Student: The target is Immunity protein 63 domain-containing protein, from Streptomycetaceae.

Target sequence: MTDEERAATRGYLEDEMVRLGRLAGIAPGRLPGFTPRDGAYPFIEVGADGELRYLAYERGRKVLERVTHDPEDVLYWAFQDATFEAAGVWARSRPQDGEPFRVTLWRRQFALLHTLRPAWARRRRADLIASFRDPDDVRLVPELPPTAPPRS

Starting minibinder: MRDYVDELLDKIEYGEVDISKLSDETFYRIGRLIAYYENPEGWNYTEKDIIELKKELAEAIKKE

This is the structural model for those sequences.
């Protein structure tokens, strides 16, 4: 991958993050950049080999590295993180009677992801369910928002 | 391990930690820890890192 191809890939990712961020109400400063920011804030590297790296450093040490060749994976990781944060801010200000905080957060996150790409909401819900050690906790996971208005 | 995350979430739900009083930075750090516990693949935290993060988080929560 040439320097110009890497720059084009960074430009695509940046433009898509700005566009999708606007749809979700997420400021660009809350999305990954392309240079390190300490404190486990994710950033993206486009490698000469065509690999896309989703990275984070904490106290000068690399504490996160995910690798893919698919820009869609990078965008998913970015928005999974950003919508979790946005959903957390939203849920902290809007307690729901009889609903645990984490359920309120998940419901909001699924709604945000669904607005961006319904497949991302499905992926996040599936990944969340797979993360549970106690199968009874799956009962807490909200249903996904409905898809676009159906034909019959 | 899910045990720490589950305990923290229980404290929030039962009102032992008032989530609305946490700074945005403290909540962001809670979120990073949750992400690690949900899917540790790709994360490179050592056991010492986790102990230190838990200690710092507990101290931040106490002050808030």
């Amino acid at each position: 991958m040439t320097d110009e191809e890497r720059a084009a890939t960074r430009g695509y990712l940046e433009d898509e993050m700005v566009r999708l961020g606007r749809l979700a109400g997420i400021a660009p400063g809350r999305l990954p950049g392309f240079t390190p920011r300490d404190g486990a804030y994710p950033f993206i590297e486009v490698g000469a080999d065509g690999e896309l790296r989703y990275l984070a450093y904490e106290r000068g040490r690399k504490v996160l590295e995910r690798v893919t060749h698919d820009p869609e994976d990078v965008l998913y990781w970015a928005f999974q993180d950003a919508t979790f944060e946005a959903a957390g801010v939203w849920a902290r200000s809007r307690p729901q009677d009889g609903e645990p905080f984490r359920v309120t957060l998940w419901r909001r996150q699924f709604a945000l992801l669904h607005t961006l790409r319904p497949a991302w909401a499905r992926r996040r819900r599936a990944d969340l369910i797979a993360s549970f050690r106690d199968p009874d906790d799956v009962r807490l996971v909200p249903e996904l928002p409905p898809t676009a208005p159906p034909r019959s | 391990m899910r045990d720490y995350v589950d305990e923290l979430l229980d404290k929030i739900e039962y009102g032992e930690v008032d989530i609305s009083k946490l700074s945005d930075e403290t909540f962001y750090r809670i979120g990073r820890l949750i992400a690690y516990y949900e899917n540790p693949e790709g994360w490179n935290y050592t056991e010492k890192d986790i102990i230190e993060l838990k200690k710092e988080l507990a101290e931040a929560i106490k002050k808030e």

All structures and effects here come from comparing computed models, not from measurement.

Should Y14D+F27L, the first trial, be considered a gain-of-binding variant?

Tutor: Yes, it gains predicted binding and becomes the parent, the best design so far. Binder position 14 stays clear of the target either way. In the binder's second helix, leucine 27 keeps phenylalanine's contacts with target G88 and R92, trading F101 for V89. The smaller side chain may fit better, but neither mutation is tested alone.

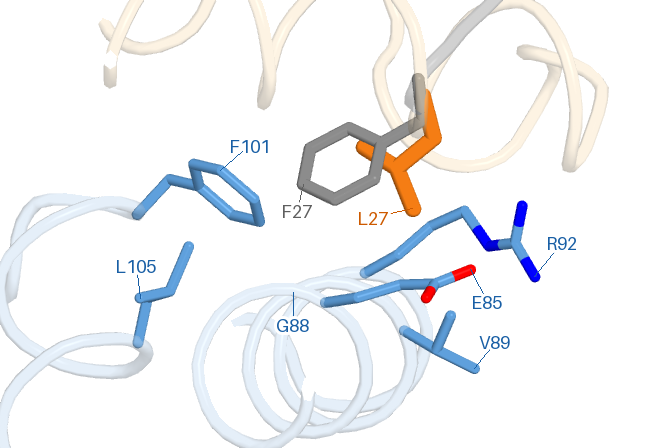
F27L beside target G88, V89, R92 and F101, with the old side chain gray, the new one orange and target residues blue. Throughout, dashed lines are the polar contacts of just the one model drawn; the description keeps to bonds found in a majority of the models.

Student: Tighter or looser binding after D6H+D24E+R29F?

Tutor: Much looser, as predicted. Binder position 6 remains peripheral, and E24 preserves the salt bridge to target R92. Phenylalanine 29, however, cannot replace arginine's bridge to target E58, a plausible cost.

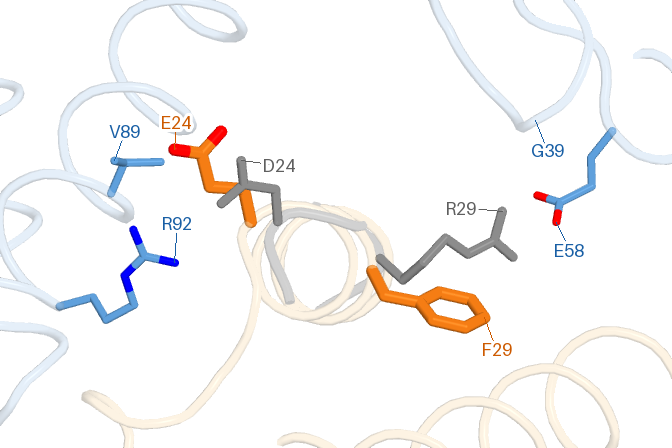
D24E and R29F with target E58, V89 and R92.

Student: Estimate whether E56M improves, impairs or maintains binding.

Tutor: It likely maintains it in the model, so the parent stays. Methionine gives up a salt bridge from the binder's third helix to target R59. That bridge seems dispensable, or contacts gained elsewhere compensate.

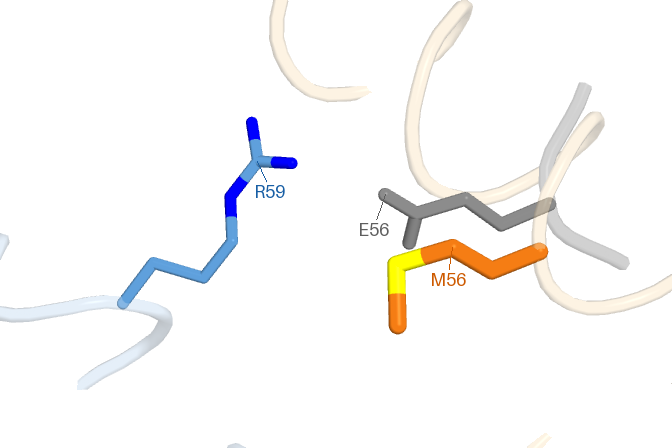
E56M near target R59.

Student: What's the verdict on L27S+R32I+G42F?

Tutor: Unfavourable, with far weaker predicted binding. Serine 27 hydrogen-bonds to target R92 but no longer covers G88 and V89. Isoleucine 32 drops a salt bridge to target D81, and phenylalanine 42 leans on target R66 while the loop's backbone bond to target E65 disappears. Any of these could contribute.

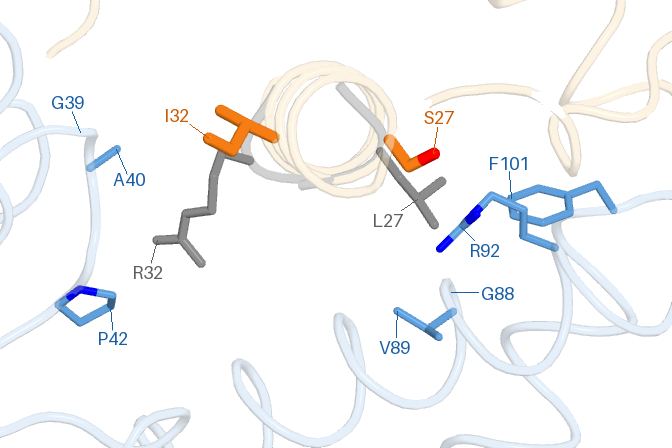
L27S and R32I with target G39, A40, V89 and R92.

Student: Is E38A a gain-of-binding variant?

Tutor: No, it loses much of its predicted binding. The glutamate, in the binder's second helix, pairs with target R124, whereas alanine only grazes target S131. As a lone mutation, it suggests that this charge pair anchors the helix.

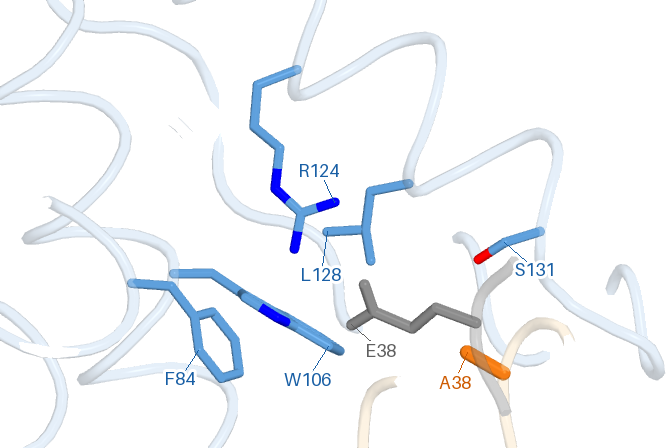
E38A near target R124 and S131.

Student: Tighter or looser after R32Y+E38Y?

Tutor: Far looser in the prediction. Tyrosines replace the binder's charged partners for target D81 and R124. The model cannot place this variant reliably, so its contacts are unknown.

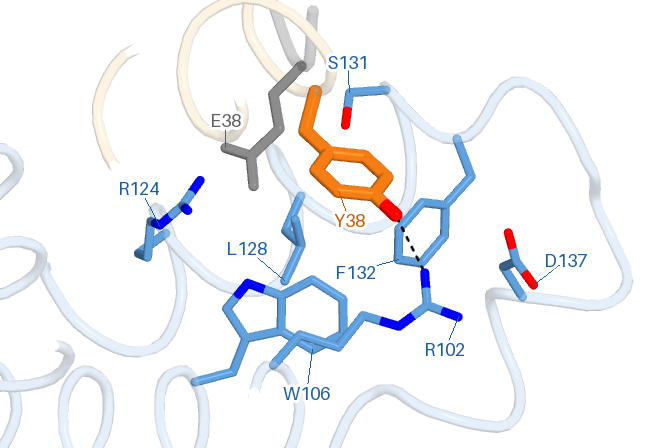
E38Y among target W106, R124 and L128.

Student: Does G31L improve, impair or maintain binding?

Tutor: It likely improves modelled binding, and becomes the parent. Glycine in the binder's second helix hardly reaches target F84, while leucine nestles among target F84, E85, G88 and F101. It probably fills a hydrophobic gap, and leucine also favours helices more than glycine does.

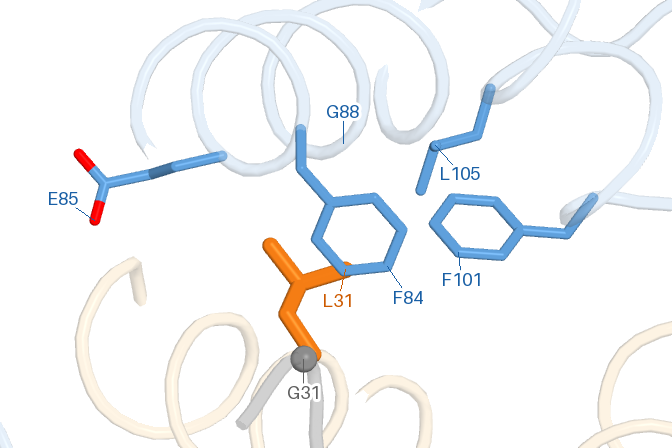
G31L among target F84, E85, G88 and F101.

Student: What's the verdict on N44L+L53K?

Tutor: Strongly unfavourable, by prediction. In the parent, loop residue N44 makes backbone hydrogen bonds with target R61 and V63, and binder L53 lies loosely by target E58 and R59. The variant has no trustworthy placement, leaving the cause unresolved.

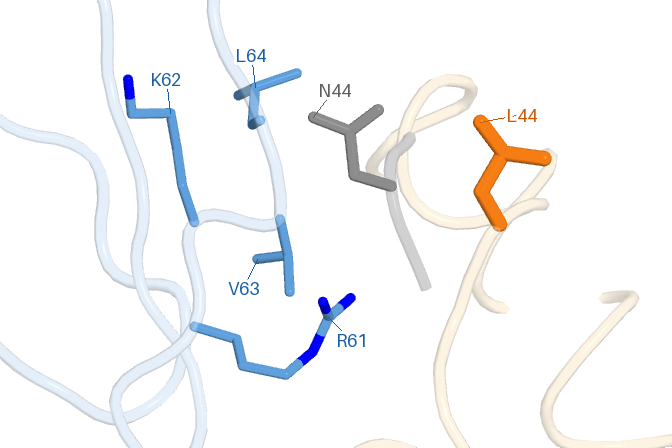
N44L, laid onto the earlier design's pose, beside target R61 and V63.

Student: Should T46E count as gaining binding?

Tutor: No, predicted binding falls. This loop position goes from brushing target R61 to forming a salt bridge with it. But binder K48 now sits near that same positive charge, and binder Y45 loses its hydrogen bond to target E58. Those costs may outweigh the bridge.

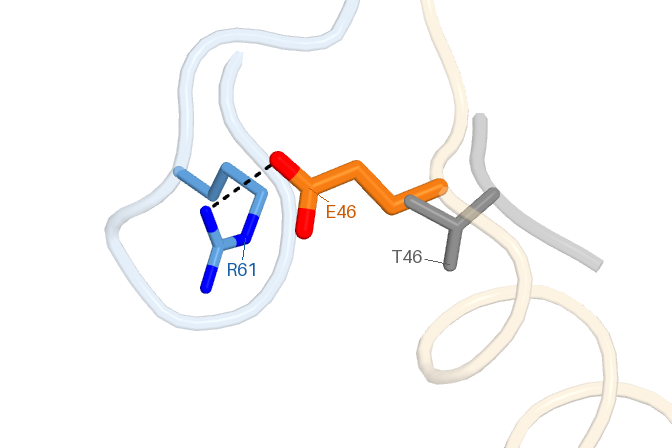
T46E beside target R61.

Student: Tighter or looser with L22D+Y45H+D49E?

Tutor: Much looser in the model. Binder D22 retains the backbone bond to target R92, but H45 loses tyrosine's hold on target E58 and V63, and E49 loses the bridge to target R61. The binder also repositions. Even a longer version of the same charge need not keep a contact.

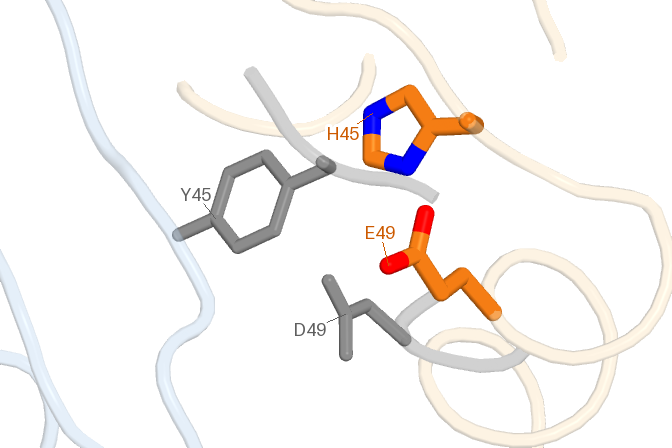
Y45H and D49E, with the old binder laid onto the new pose and no target residue close enough to draw.

Student: Would E38T improve, impair or maintain binding?

Tutor: It likely impairs computed binding. Threonine still touches target L128, but offers target R124 a neutral hydrogen bond in place of a salt bridge. Alongside the alanine result, this suggests glutamate's charge and reach matter.

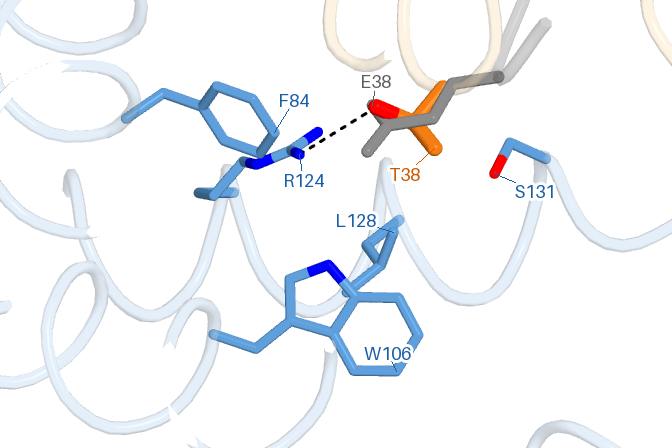
E38T near target R124 and L128.

Student: And the verdict on Y4K+A35K+G42A?

Tutor: Favourable: predicted binding improves, making this the parent. Binder position 4 stays off the interface, and 42 still just brushes target L64. Where alanine 35 scarcely met target F84, lysine lies along that ring, hydrogen-bonds to target Q80 and pairs with target D81. Binder E13 also gains bonds to the backbone of target F101 and R102. Lysine 35 is the likeliest contributor, though this trial doesn't isolate it.

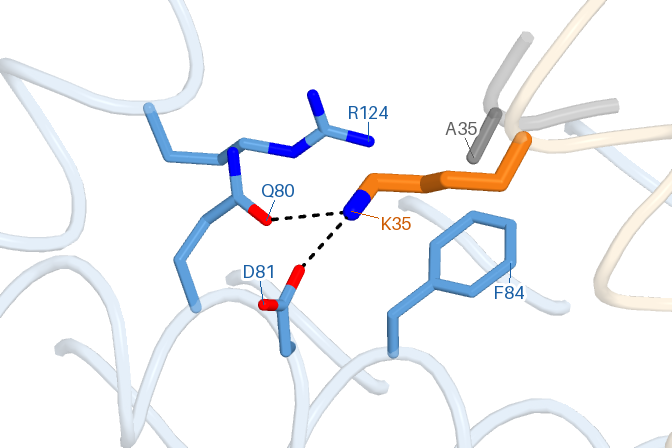
A35K with target Q80, D81 and F84.

Student: Is L53N+E56D a gain-of-binding variant?

Tutor: No, it is predicted to be neutral, and the parent stays. Asparagine 53 adds hydrogen bonds to target E58 and R59, which leucine cannot make, and aspartate 56 keeps the bridge to R59. Polar bonds here may merely replace bonds to water.

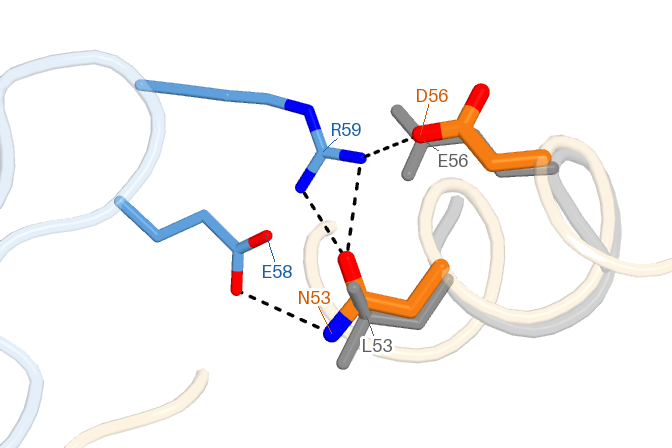
L53N and E56D beside target E58 and R59.

Student: Tighter or looser after E41L+Y45R?

Tutor: Far looser, the model says. Leucine 41 abandons a salt bridge to target R133, arginine 45 loses tyrosine's contacts with target E58 and V63, and the binder sits differently. Both replacements of binder Y45 accompany such movement, hinting that it steadies the loop, though neither comes alone.

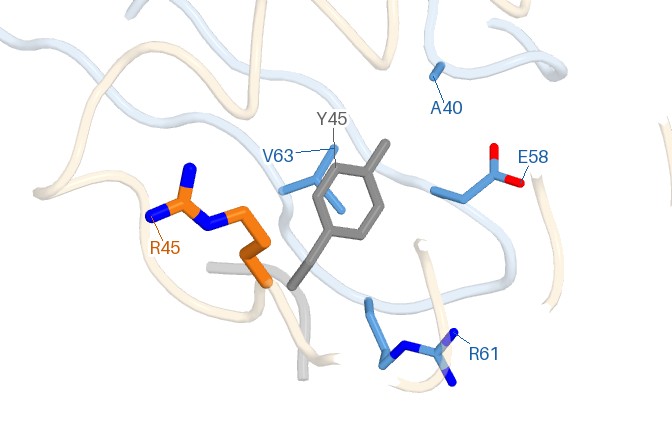
Y45R near target E58, R61 and V63.

Student: Estimate the effect of S20W.

Tutor: It likely impairs modelled binding severely. The loop serine skims target R92 and S93, while tryptophan rests against R92. Elsewhere, binder E13 loses backbone bonds with target F101 and R102. The bulky ring may nudge the binder out of position, but the local contacts alone don't explain the loss.

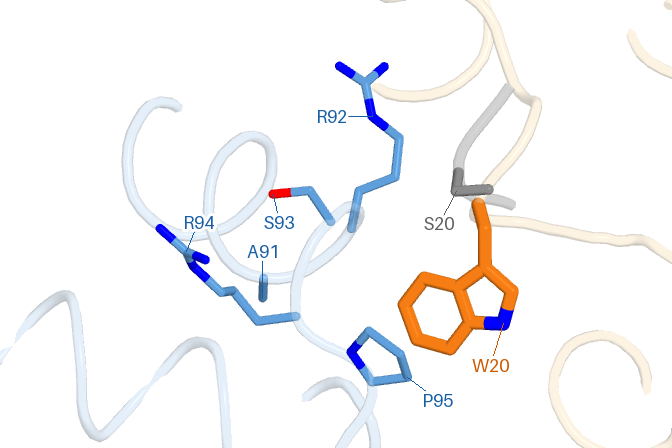
S20W near target R92 and S93.

Student: What's the verdict on K35F?

Tutor: Unfavourable, with much weaker predicted binding. Phenylalanine still touches target Q80, D81 and F84, but cannot make lysine's hydrogen bond or salt bridge. This site apparently needs the charged tip as well as the hydrocarbon stem.

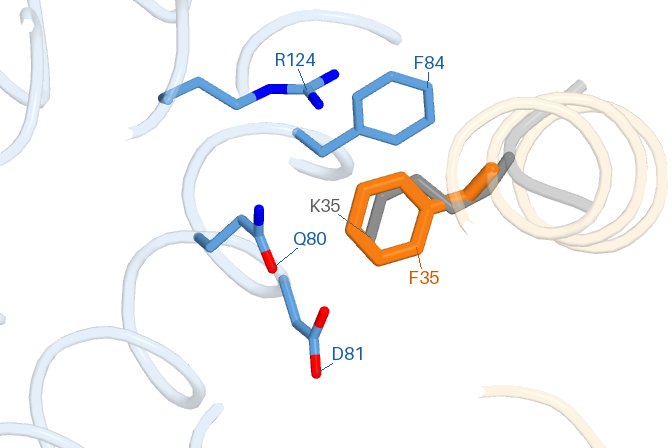
K35F against target Q80, D81 and F84.

Student: Does D24E+K35P+D49S gain binding?

Tutor: No, the predicted loss is large. Binder positions 24 and 49 lose their bridges to target R92 and R61. Proline 35 touches target F84 but drops the bonds to Q80 and D81, and may distort its helix. The blame can't be apportioned.

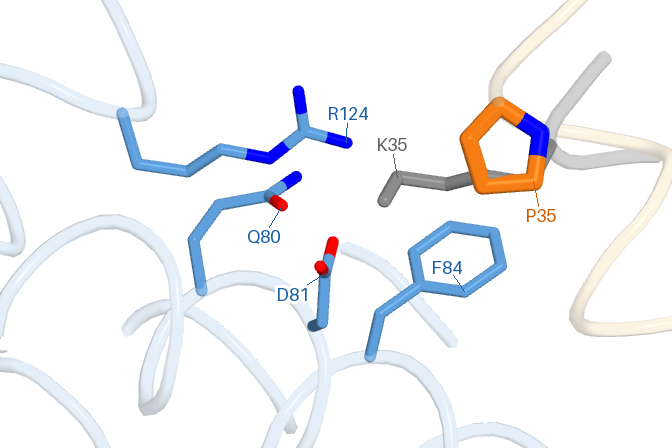
K35P near target Q80, D81 and F84.

Student: Tighter or looser after E13N+L27F+Y28E?

Tutor: Looser, by prediction. In the binder's first helix, asparagine 13 keeps the backbone bond to target F101 but loses the bridge to target R102. Phenylalanine 27 adds contacts with target G88 and F101. Glutamate 28 replaces tyrosine's packing against target R30 and E85 with attraction to the former and repulsion from the latter. The electrostatic costs may outweigh the gains.

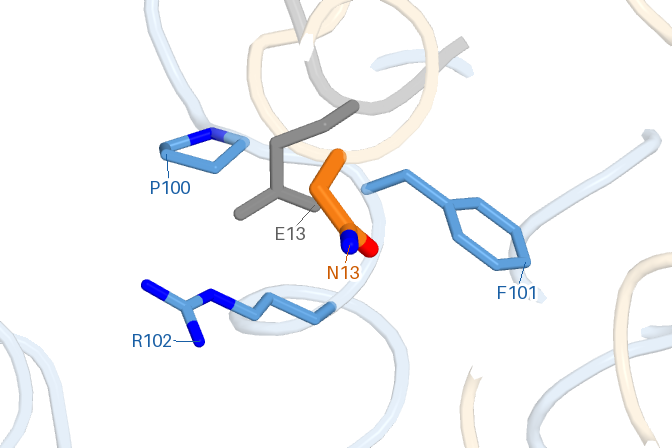
E13N beside target P100, F101 and R102.

Student: Which design is best overall?

Tutor: The last parent, carrying Y4K+Y14D+F27L+G31L+A35K+G42A. Its predicted binding is far better than the starting design's, with a confidently modelled interface.

Final sequence: MRDKVDELLDKIEDGEVDISKLSDETLYRILRLIKYYENPEAWNYTEKDIIELKKELAEAIKKE

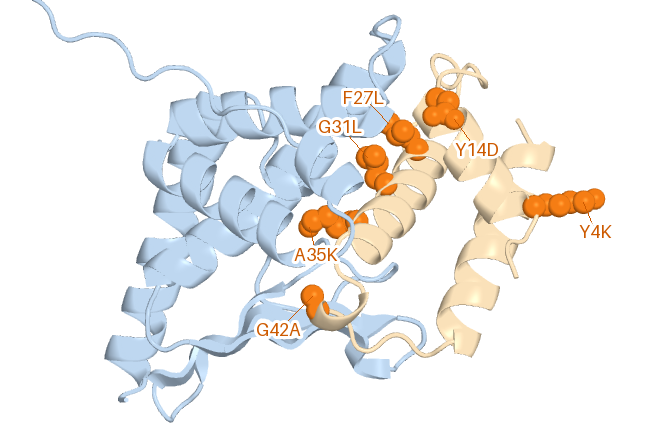
The final complex, with the target pale blue, the binder pale orange and side chains that differ from the start as orange spheres.

Student: What does this target want from a binder?

Tutor: The predictions favour a second helix that combines hydrophobic packing with matched charges. Leucine 31 fills the space by target F84 and F101, lysine 35 meets target Q80 and D81, and glutamate 38 pairs with target R124. Single mutations support each of these.

Less directly, they favour leucine 27 by target V89, arginine 32 near target acids, glutamate 13 by target R102, and aspartate 24 by target R92. They also favour keeping binder W43, N44 and Y45 against the target strand around V63, with binder D49 pairing with target R61. Binder position 56 is more tolerant.

They disfavour neutral residues at binder position 38, phenylalanine at 35, tryptophan at 20 and glutamate at 46, where a new salt bridge comes at the expense of neighbouring interactions.